Client: The target is the molybdopterin synthase sulfur carrier subunit from Dictyosteliales.

Target sequence: MSNQFKILLFAKVKEVIGKDSIFIDLPLDESTSFNLIRKLKHIYPQISSTLEVSLLAVNQEYISRDQDIKINSNDEIAIIPPVSGG

Starting binder: SFKFNFSPEFLKKIKRILYKALSKYREYFPEIEKLETEKDVRRFLESLGVDPDLFLWLAQKNEEEAEEVVKAAIEELQ

Folding the sequences together gives this model.
Amino acid sequence: MSNQFKILLFAKVKEVIGKDSIFIDLPLDESTSFNLIRKLKHIYPQISSTLEVSLLAVNQEYISRDQDIKINSNDEIAIIPPVSGG
Amino acid sequence: SFKFNFSPEFLKKIKRILYKALSKYREYFPEIEKLETEKDVRRFLESLGVDPDLFLWLAQKNEEEAEEVVKAAIEELQ
């Protein structure tokens, strides 16, 4: 069984992928922020380097990339790339 | 783009966040008082290099992070 997660995309990541959001499936027992990021890098290698420097937000709260947290299918999850010079 | 409930209360919150974020530069942004519509706010945010969807999404529940997004953008502009 798996959970599906809606990932909100902004700025450079939205621009590169060409969508406001995407969907990622994770197994129920692997529904964590670290596994989410790992899977994003595998599915979307074109944003892998941007992901390394992006912030993760869950329900409008920024989550440390050093902290592995459990995520739920209802969560609003966002990838927030750094501001870059115009 | 995302859809937001753009109430008068939300606009007031947005202006409060912008005033805080741009407090060092207040005299350079008199147009903040003149923002009246979502379109006005989006144009203003774009002029600062801010993704309007990101700012508005954060502003709903996390004013501090919405403020920090604007601060980071203005510092990048120098």

Consultant: All structures and binding outcomes here are computer predictions, not measurements.

Client: The first trial changes binder Leu54 to Phe and Asn62 to Glu. Leu54, in helix 4, rests on target Phe10 and Ile80, while the loop residue Asn62 hydrogen-bonds to the backbone of target Gln60. What happens?

Consultant: The variant ranks far worse than the start, which remains the working design. It has no reliable placement on the target, and this trial cannot separate the two mutations.

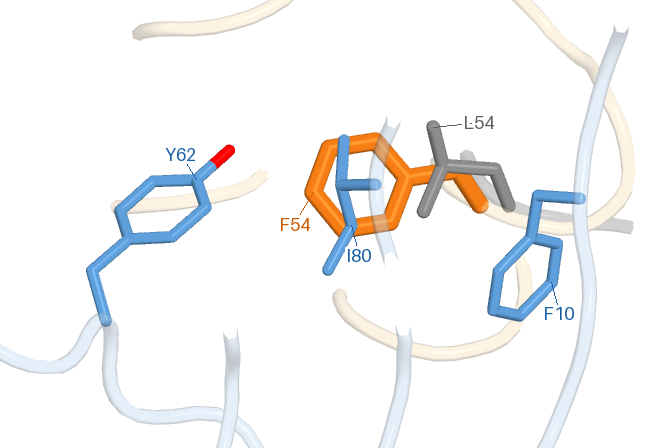
Binder Leu54 to Phe, with the old side chain gray, the new one orange, and target Phe10, Tyr62 and Ile80 blue. These views use one predicted model apiece and draw its polar contacts as dashes; the text goes by what most predictions agree on, which may be fewer bonds.

Client: What about Leu54 to Tyr alone, against the same target Phe10 and Ile80?

Consultant: Predicted affinity falls sharply, again without a dependable structure. A large ring with a polar hydroxyl may fit poorly where leucine meets these hydrophobic residues.

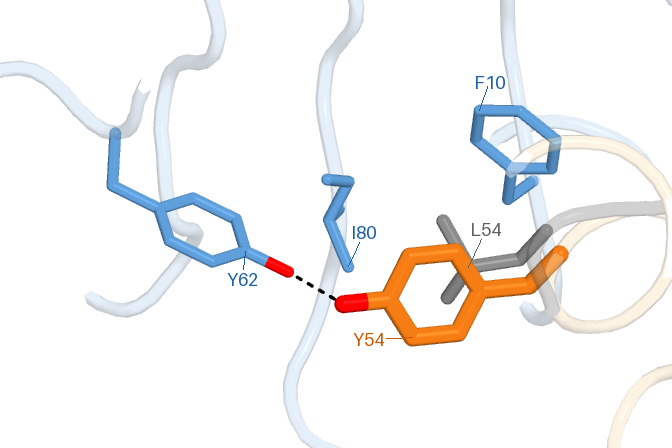
Binder Leu54 to Tyr, near target Phe10, Tyr62 and Ile80.

Client: Next come Asp53 to Asn and Leu58 to Met, both in helix 4. Asp53 touches target Phe10, forms a salt bridge with target Lys14 and lies near the like-charged target Asp20. Leu58 only grazes target Gln60 and Tyr62.

Consultant: Computed binding is about unchanged, so neither is kept. Asn53 retains the Phe10 contact but loses both charge interactions, while Met58 settles against Gln60 and Tyr62. Gains and losses may cancel.

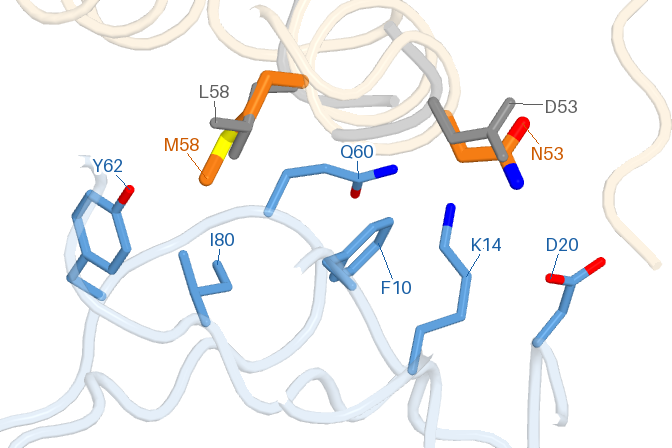
Binder Asp53 to Asn and Leu58 to Met, with target Phe10, Lys14, Asp20, Gln60 and Tyr62.

Client: And Leu54 to Phe by itself, at the contact with target Phe10 and Ile80?

Consultant: It ranks worse, and its placement is uncertain. Even without a hydroxyl, a ring seems to fit poorly. The first trial's loss is larger, suggesting that Asn62 to Glu adds harm there.

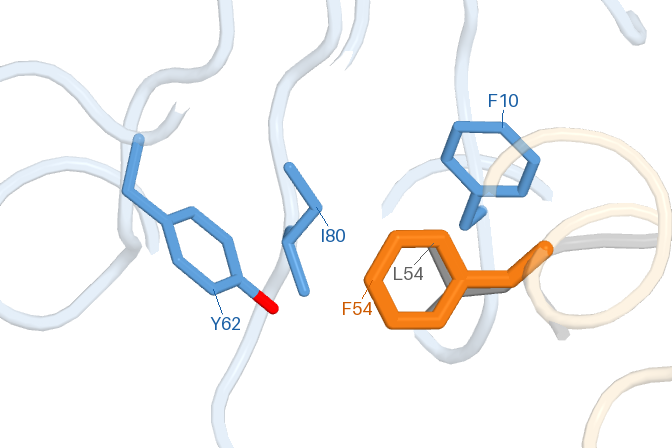
Binder Leu54 to Phe, beside target Phe10, Tyr62 and Ile80.

Client: What about Asp53 to Thr with Leu54 to Val? Both original residues touch target Phe10, and they also reach target Lys14 and Ile80, respectively.

Consultant: The pair is predicted to diminish binding. The new contacts cannot be trusted, but threonine has no charge for a salt bridge and valine is shorter than leucine, so either could contribute.

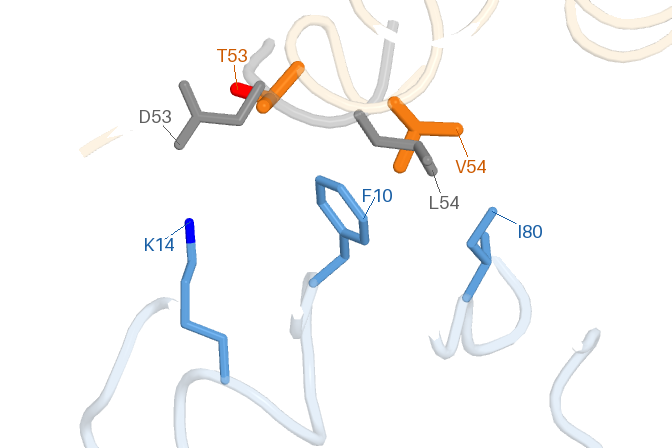
Binder Asp53 to Thr and Leu54 to Val, with target Phe10, Lys14 and Ile80.

Client: How does Leu54 to Val fare alone against target Phe10 and Ile80?

Consultant: Computed binding goes down, with no clear binding arrangement. Valine may reach too little of the surface, and its branching near the backbone suits helices less well. With larger and smaller replacements both losing, this site appears to favor leucine's shape.

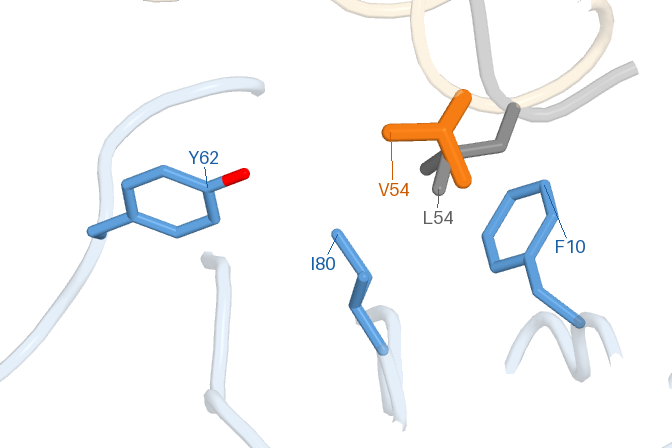
Binder Leu54 to Val, near target Phe10, Tyr62 and Ile80.

Client: Now Leu58 to Phe, where the leucine only brushes target Gln60 and Tyr62?

Consultant: Predicted affinity rises greatly, and this becomes the working design. Phe58 lies against both residues and also reaches target Ile80. The broad ring probably fills space that leucine leaves open, burying more hydrophobic surface. The earlier methionine, tried alongside another mutation, does not gain that Ile80 contact.

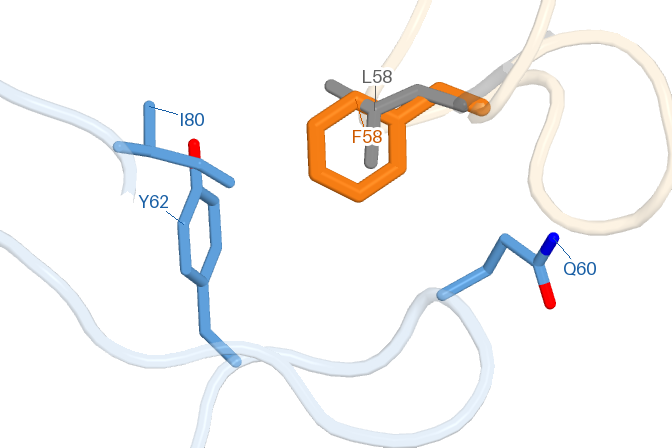
Binder Leu58 to Phe, with target Gln60, Tyr62 and Ile80.

Client: In binder helix 5, the next trial changes Glu65 to Arg and Glu76 to Gln. In the working design, these glutamates touch target Tyr62 and Val83, respectively.

Consultant: Together they are predicted to stabilize the complex, and both are carried forward. Arg65 keeps the Tyr62 contact and adds a salt bridge to target Glu61, while Gln76 stays on Val83. The new charge pair is a plausible cause, though neither mutation is tested alone.

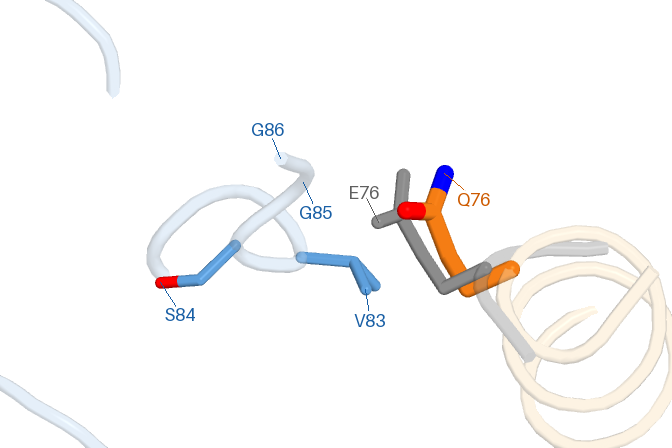
Binder Glu76 to Gln, with target Val83, Ser84, Gly85 and Gly86.

Client: Binder Lys61, in helix 4, leans on target Gln60. What does Lys61 to Leu do?

Consultant: It ranks worse than the working design. Leucine still touches Gln60, so the contacts do not explain the loss.

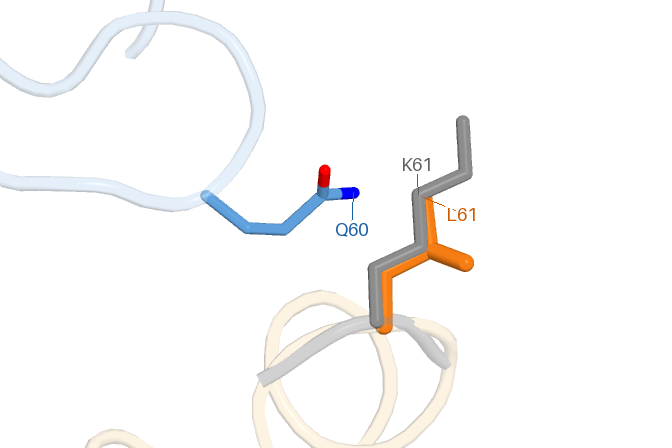
Binder Lys61 to Leu, beside target Gln60.

Client: And Lys61 to Gly, at that same contact with target Gln60?

Consultant: The ranking holds about level, and lysine stays. Glycine hardly reaches Gln60, which suggests that this side-chain contact contributes little.

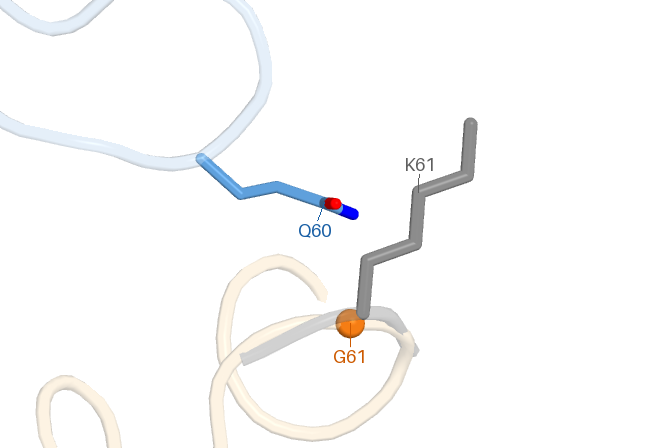
Binder Lys61 to Gly, beside target Gln60.

Client: Binder Phe2, in the N-terminal loop, contacts target Leu8, Phe10 and Asp20. What about Phe2 to Met?

Consultant: Computed binding goes up, so Met2 joins the working design. It keeps Leu8 and Phe10 and no longer touches Asp20. A flexible, nonpolar chain may fit the hydrophobic pair without pressing on the charged aspartate.

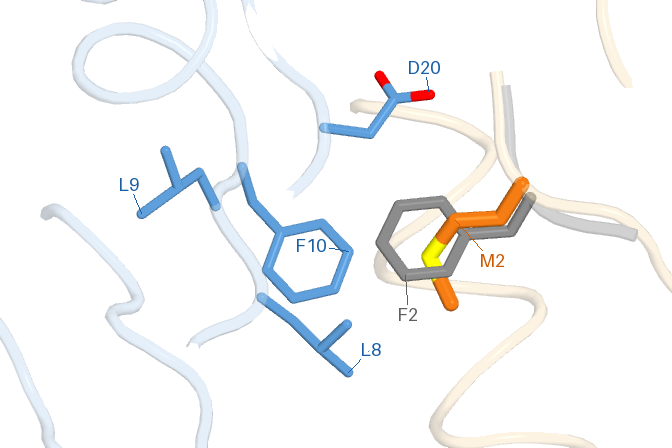
Binder Phe2 to Met, with target Leu8, Leu9, Phe10 and Asp20.

Client: Back at the lysine resting on target Gln60, what follows from Lys61 to Glu?

Consultant: Predicted affinity falls, although the Gln60 contact persists. A negative charge might be unwelcome near the target's acidic residues, but that would not account for leucine's loss, so this position remains unexplained.

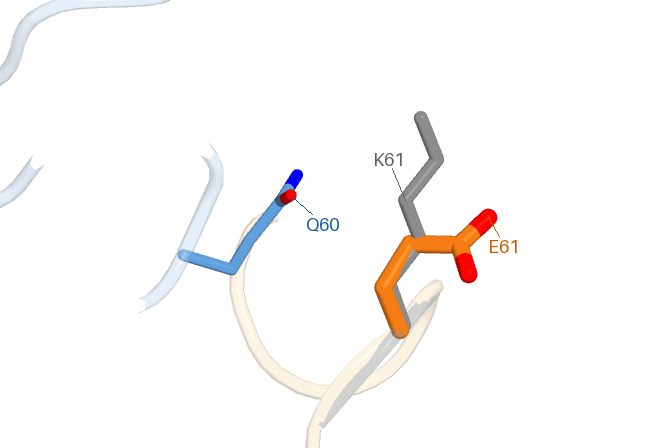
Binder Lys61 to Glu, near target Gln60.

Client: What if Lys61 to Gly is repeated beside target Gln60, now with Met2 in the binder?

Consultant: Again computed binding hardly moves, and the mutation is not kept. Most of the Gln60 contact disappears, so lysine seems dispensable even though some replacements carry a cost.

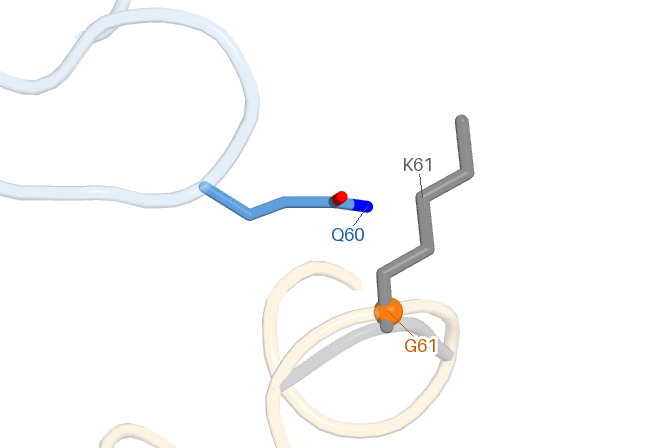
Binder Lys61 to Gly, with target Gln60.

Client: Next is Trp57 to Asn, in helix 4. The tryptophan touches target Leu8, Phe10, Ala57, Gln60, Glu76 and Ala78, with a backbone hydrogen bond to Gln60 and another hydrogen bond to the target's Glu76.

Consultant: This is predicted to destabilize the complex severely, leaving no trustworthy structure. Small, polar asparagine presumably cannot replace a ring system that both covers a hydrophobic patch and donates a hydrogen bond.

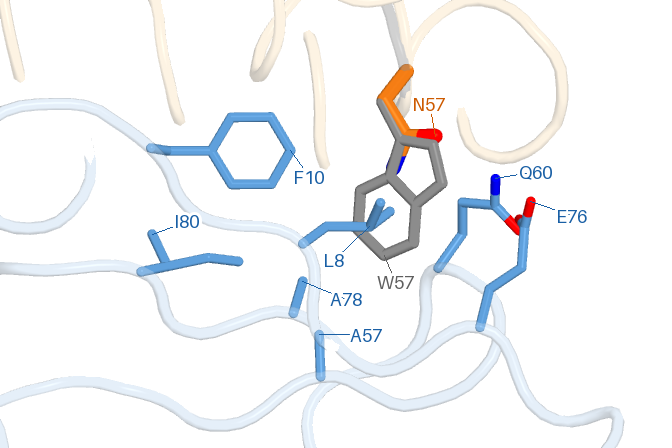
Binder Trp57 to Asn, laid onto the earlier design's pose, with target Leu8, Phe10, Ala57, Gln60, Glu76 and Ala78.

Client: What about binder Lys13 to Arg in helix 1, with Glu75 to Lys in helix 5? Neither original residue touches the target consistently.

Consultant: The variant ranks about the same and is set aside. The replacements make no lasting contact either, which probably explains why.

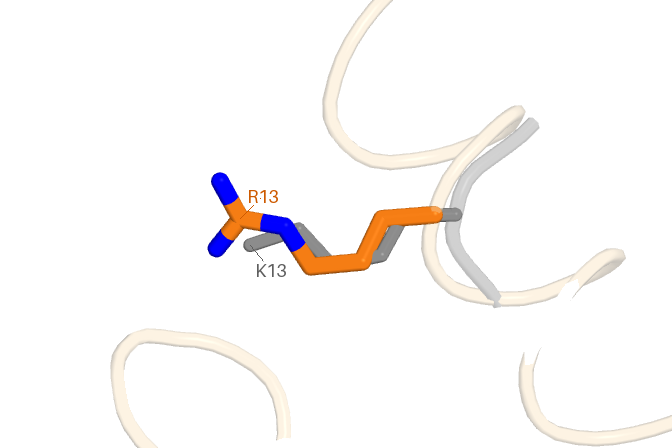
Binder Lys13 to Arg, with no target residue close enough to draw.

Client: Binder Met2 sits against target Leu8 and Phe10. How does Met2 to Lys fare?

Consultant: It is predicted to diminish binding. Lysine keeps both contacts, touches target Asp20, and hydrogen-bonds to the backbone of target Leu9 and Asp20. Pulling a charged group partly out of water beside a hydrophobic patch may cost more than those bonds return.

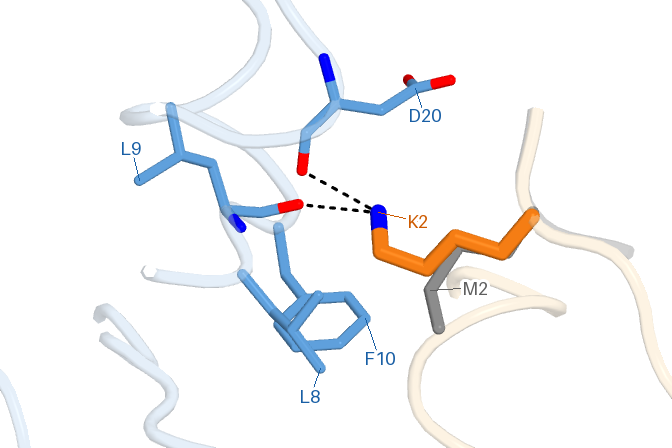
Binder Met2 to Lys, with target Leu8, Leu9, Phe10 and Asp20.

Client: And binder Gln76 to Arg, where the glutamine rests on target Val83?

Consultant: Predicted affinity is essentially steady, so glutamine stays. Arginine contacts target Ser84 instead, suggesting that the target's tail accepts different long, polar side chains.

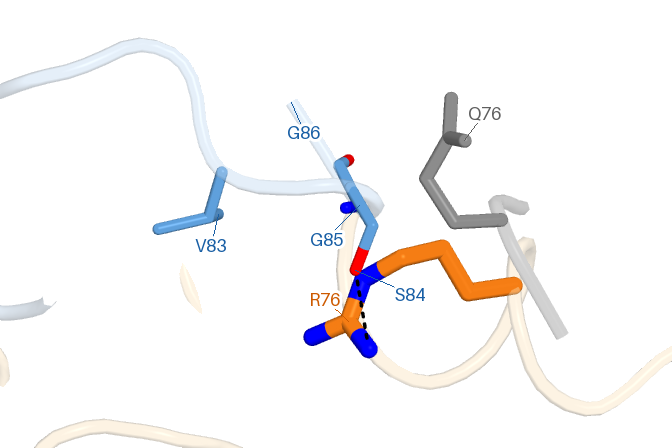
Binder Gln76 to Arg, near target Val83, Ser84, Gly85 and Gly86.

Client: What about Asp51 to Met with Asp53 to Ile? Both binder aspartates touch target Phe10 and form salt bridges with target Lys14. Asp51, in a loop, also hydrogen-bonds to the backbone of target Ala11, and Asp53 lies near target Asp20.

Consultant: Computed binding goes down steeply. Both replacements touch Phe10, but the salt bridges and the Ala11 bond vanish. Binder Met2 and Trp57 also lose Phe10, and binder Ser1 loses its hydrogen bond to Asp20, although binder Lys61 gains a salt bridge to target Glu76. The aspartates may together hold the interface in position, but their shares cannot be separated here.

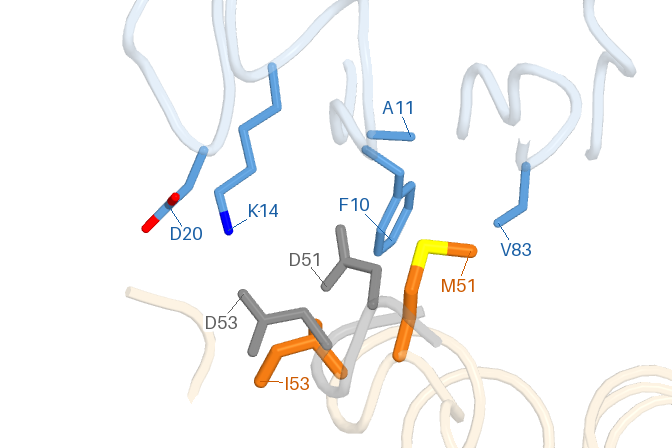
Binder Asp51 to Met and Asp53 to Ile, with target Phe10, Ala11, Lys14 and Asp20.

Client: Binder Ser1 makes a backbone hydrogen bond to target Asp20. What does Ser1 to Pro do?

Consultant: It ranks about level, and serine is retained. Proline loses the bond and only skims Asp20, so that bond probably matters little.

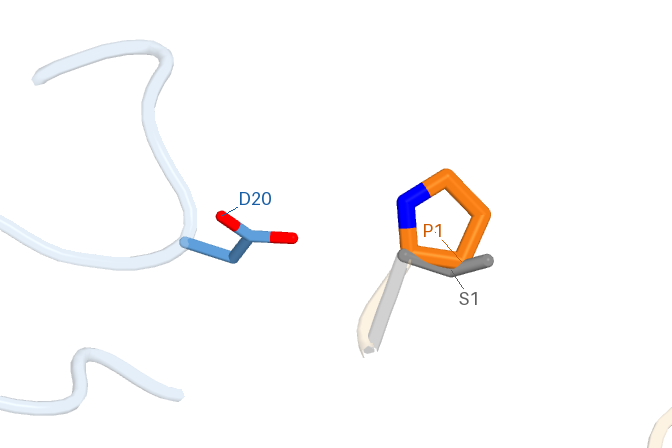
Binder Ser1 to Pro, beside target Asp20.

Client: Which design is best overall?

Consultant: The one carrying Phe2 to Met, Leu58 to Phe, Glu65 to Arg and Glu76 to Gln. It ranks far better than the start, and its interface is predicted with confidence.

Final binder: SMKFNFSPEFLKKIKRILYKALSKYREYFPEIEKLETEKDVRRFLESLGVDPDLFLWFAQKNEERAEEVVKAAIEQLQ

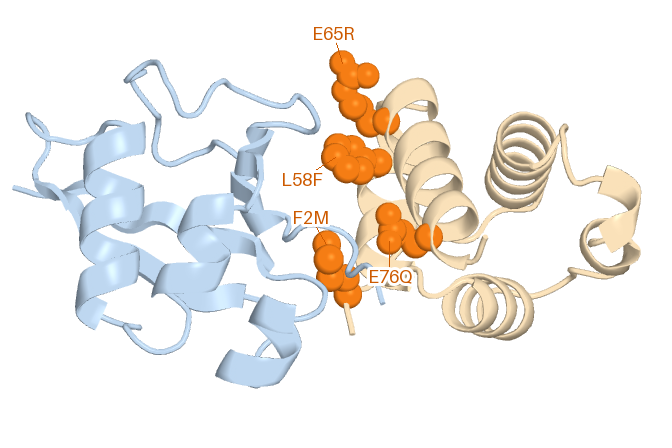
The whole final complex, with the target pale blue, the binder pale orange and the side chains that differ from the start as orange spheres.

Client: So what does this target want from a binder?

Consultant: The predictions favor close hydrophobic coverage of target Leu8, Phe10, Tyr62 and Ile80. On the binder, that means leucine at 54, tryptophan at 57, phenylalanine at 58 and flexible methionine at 2. Around this core they favor complementary charges: binder Asp51 and Asp53 facing target Lys14, and probably binder Arg65 facing target Glu61. Binder Asn62, which hydrogen-bonds to target Gln60 and Glu61 in the final design, also seems worth keeping.

Binder positions 1, 13, 75 and 76 tolerate the changes tried. The predictions disfavor Phe, Tyr or Val at 54, a small polar residue at 57, lysine at 2, Leu or Glu at 61, and replacing both aspartates with hydrophobic side chains.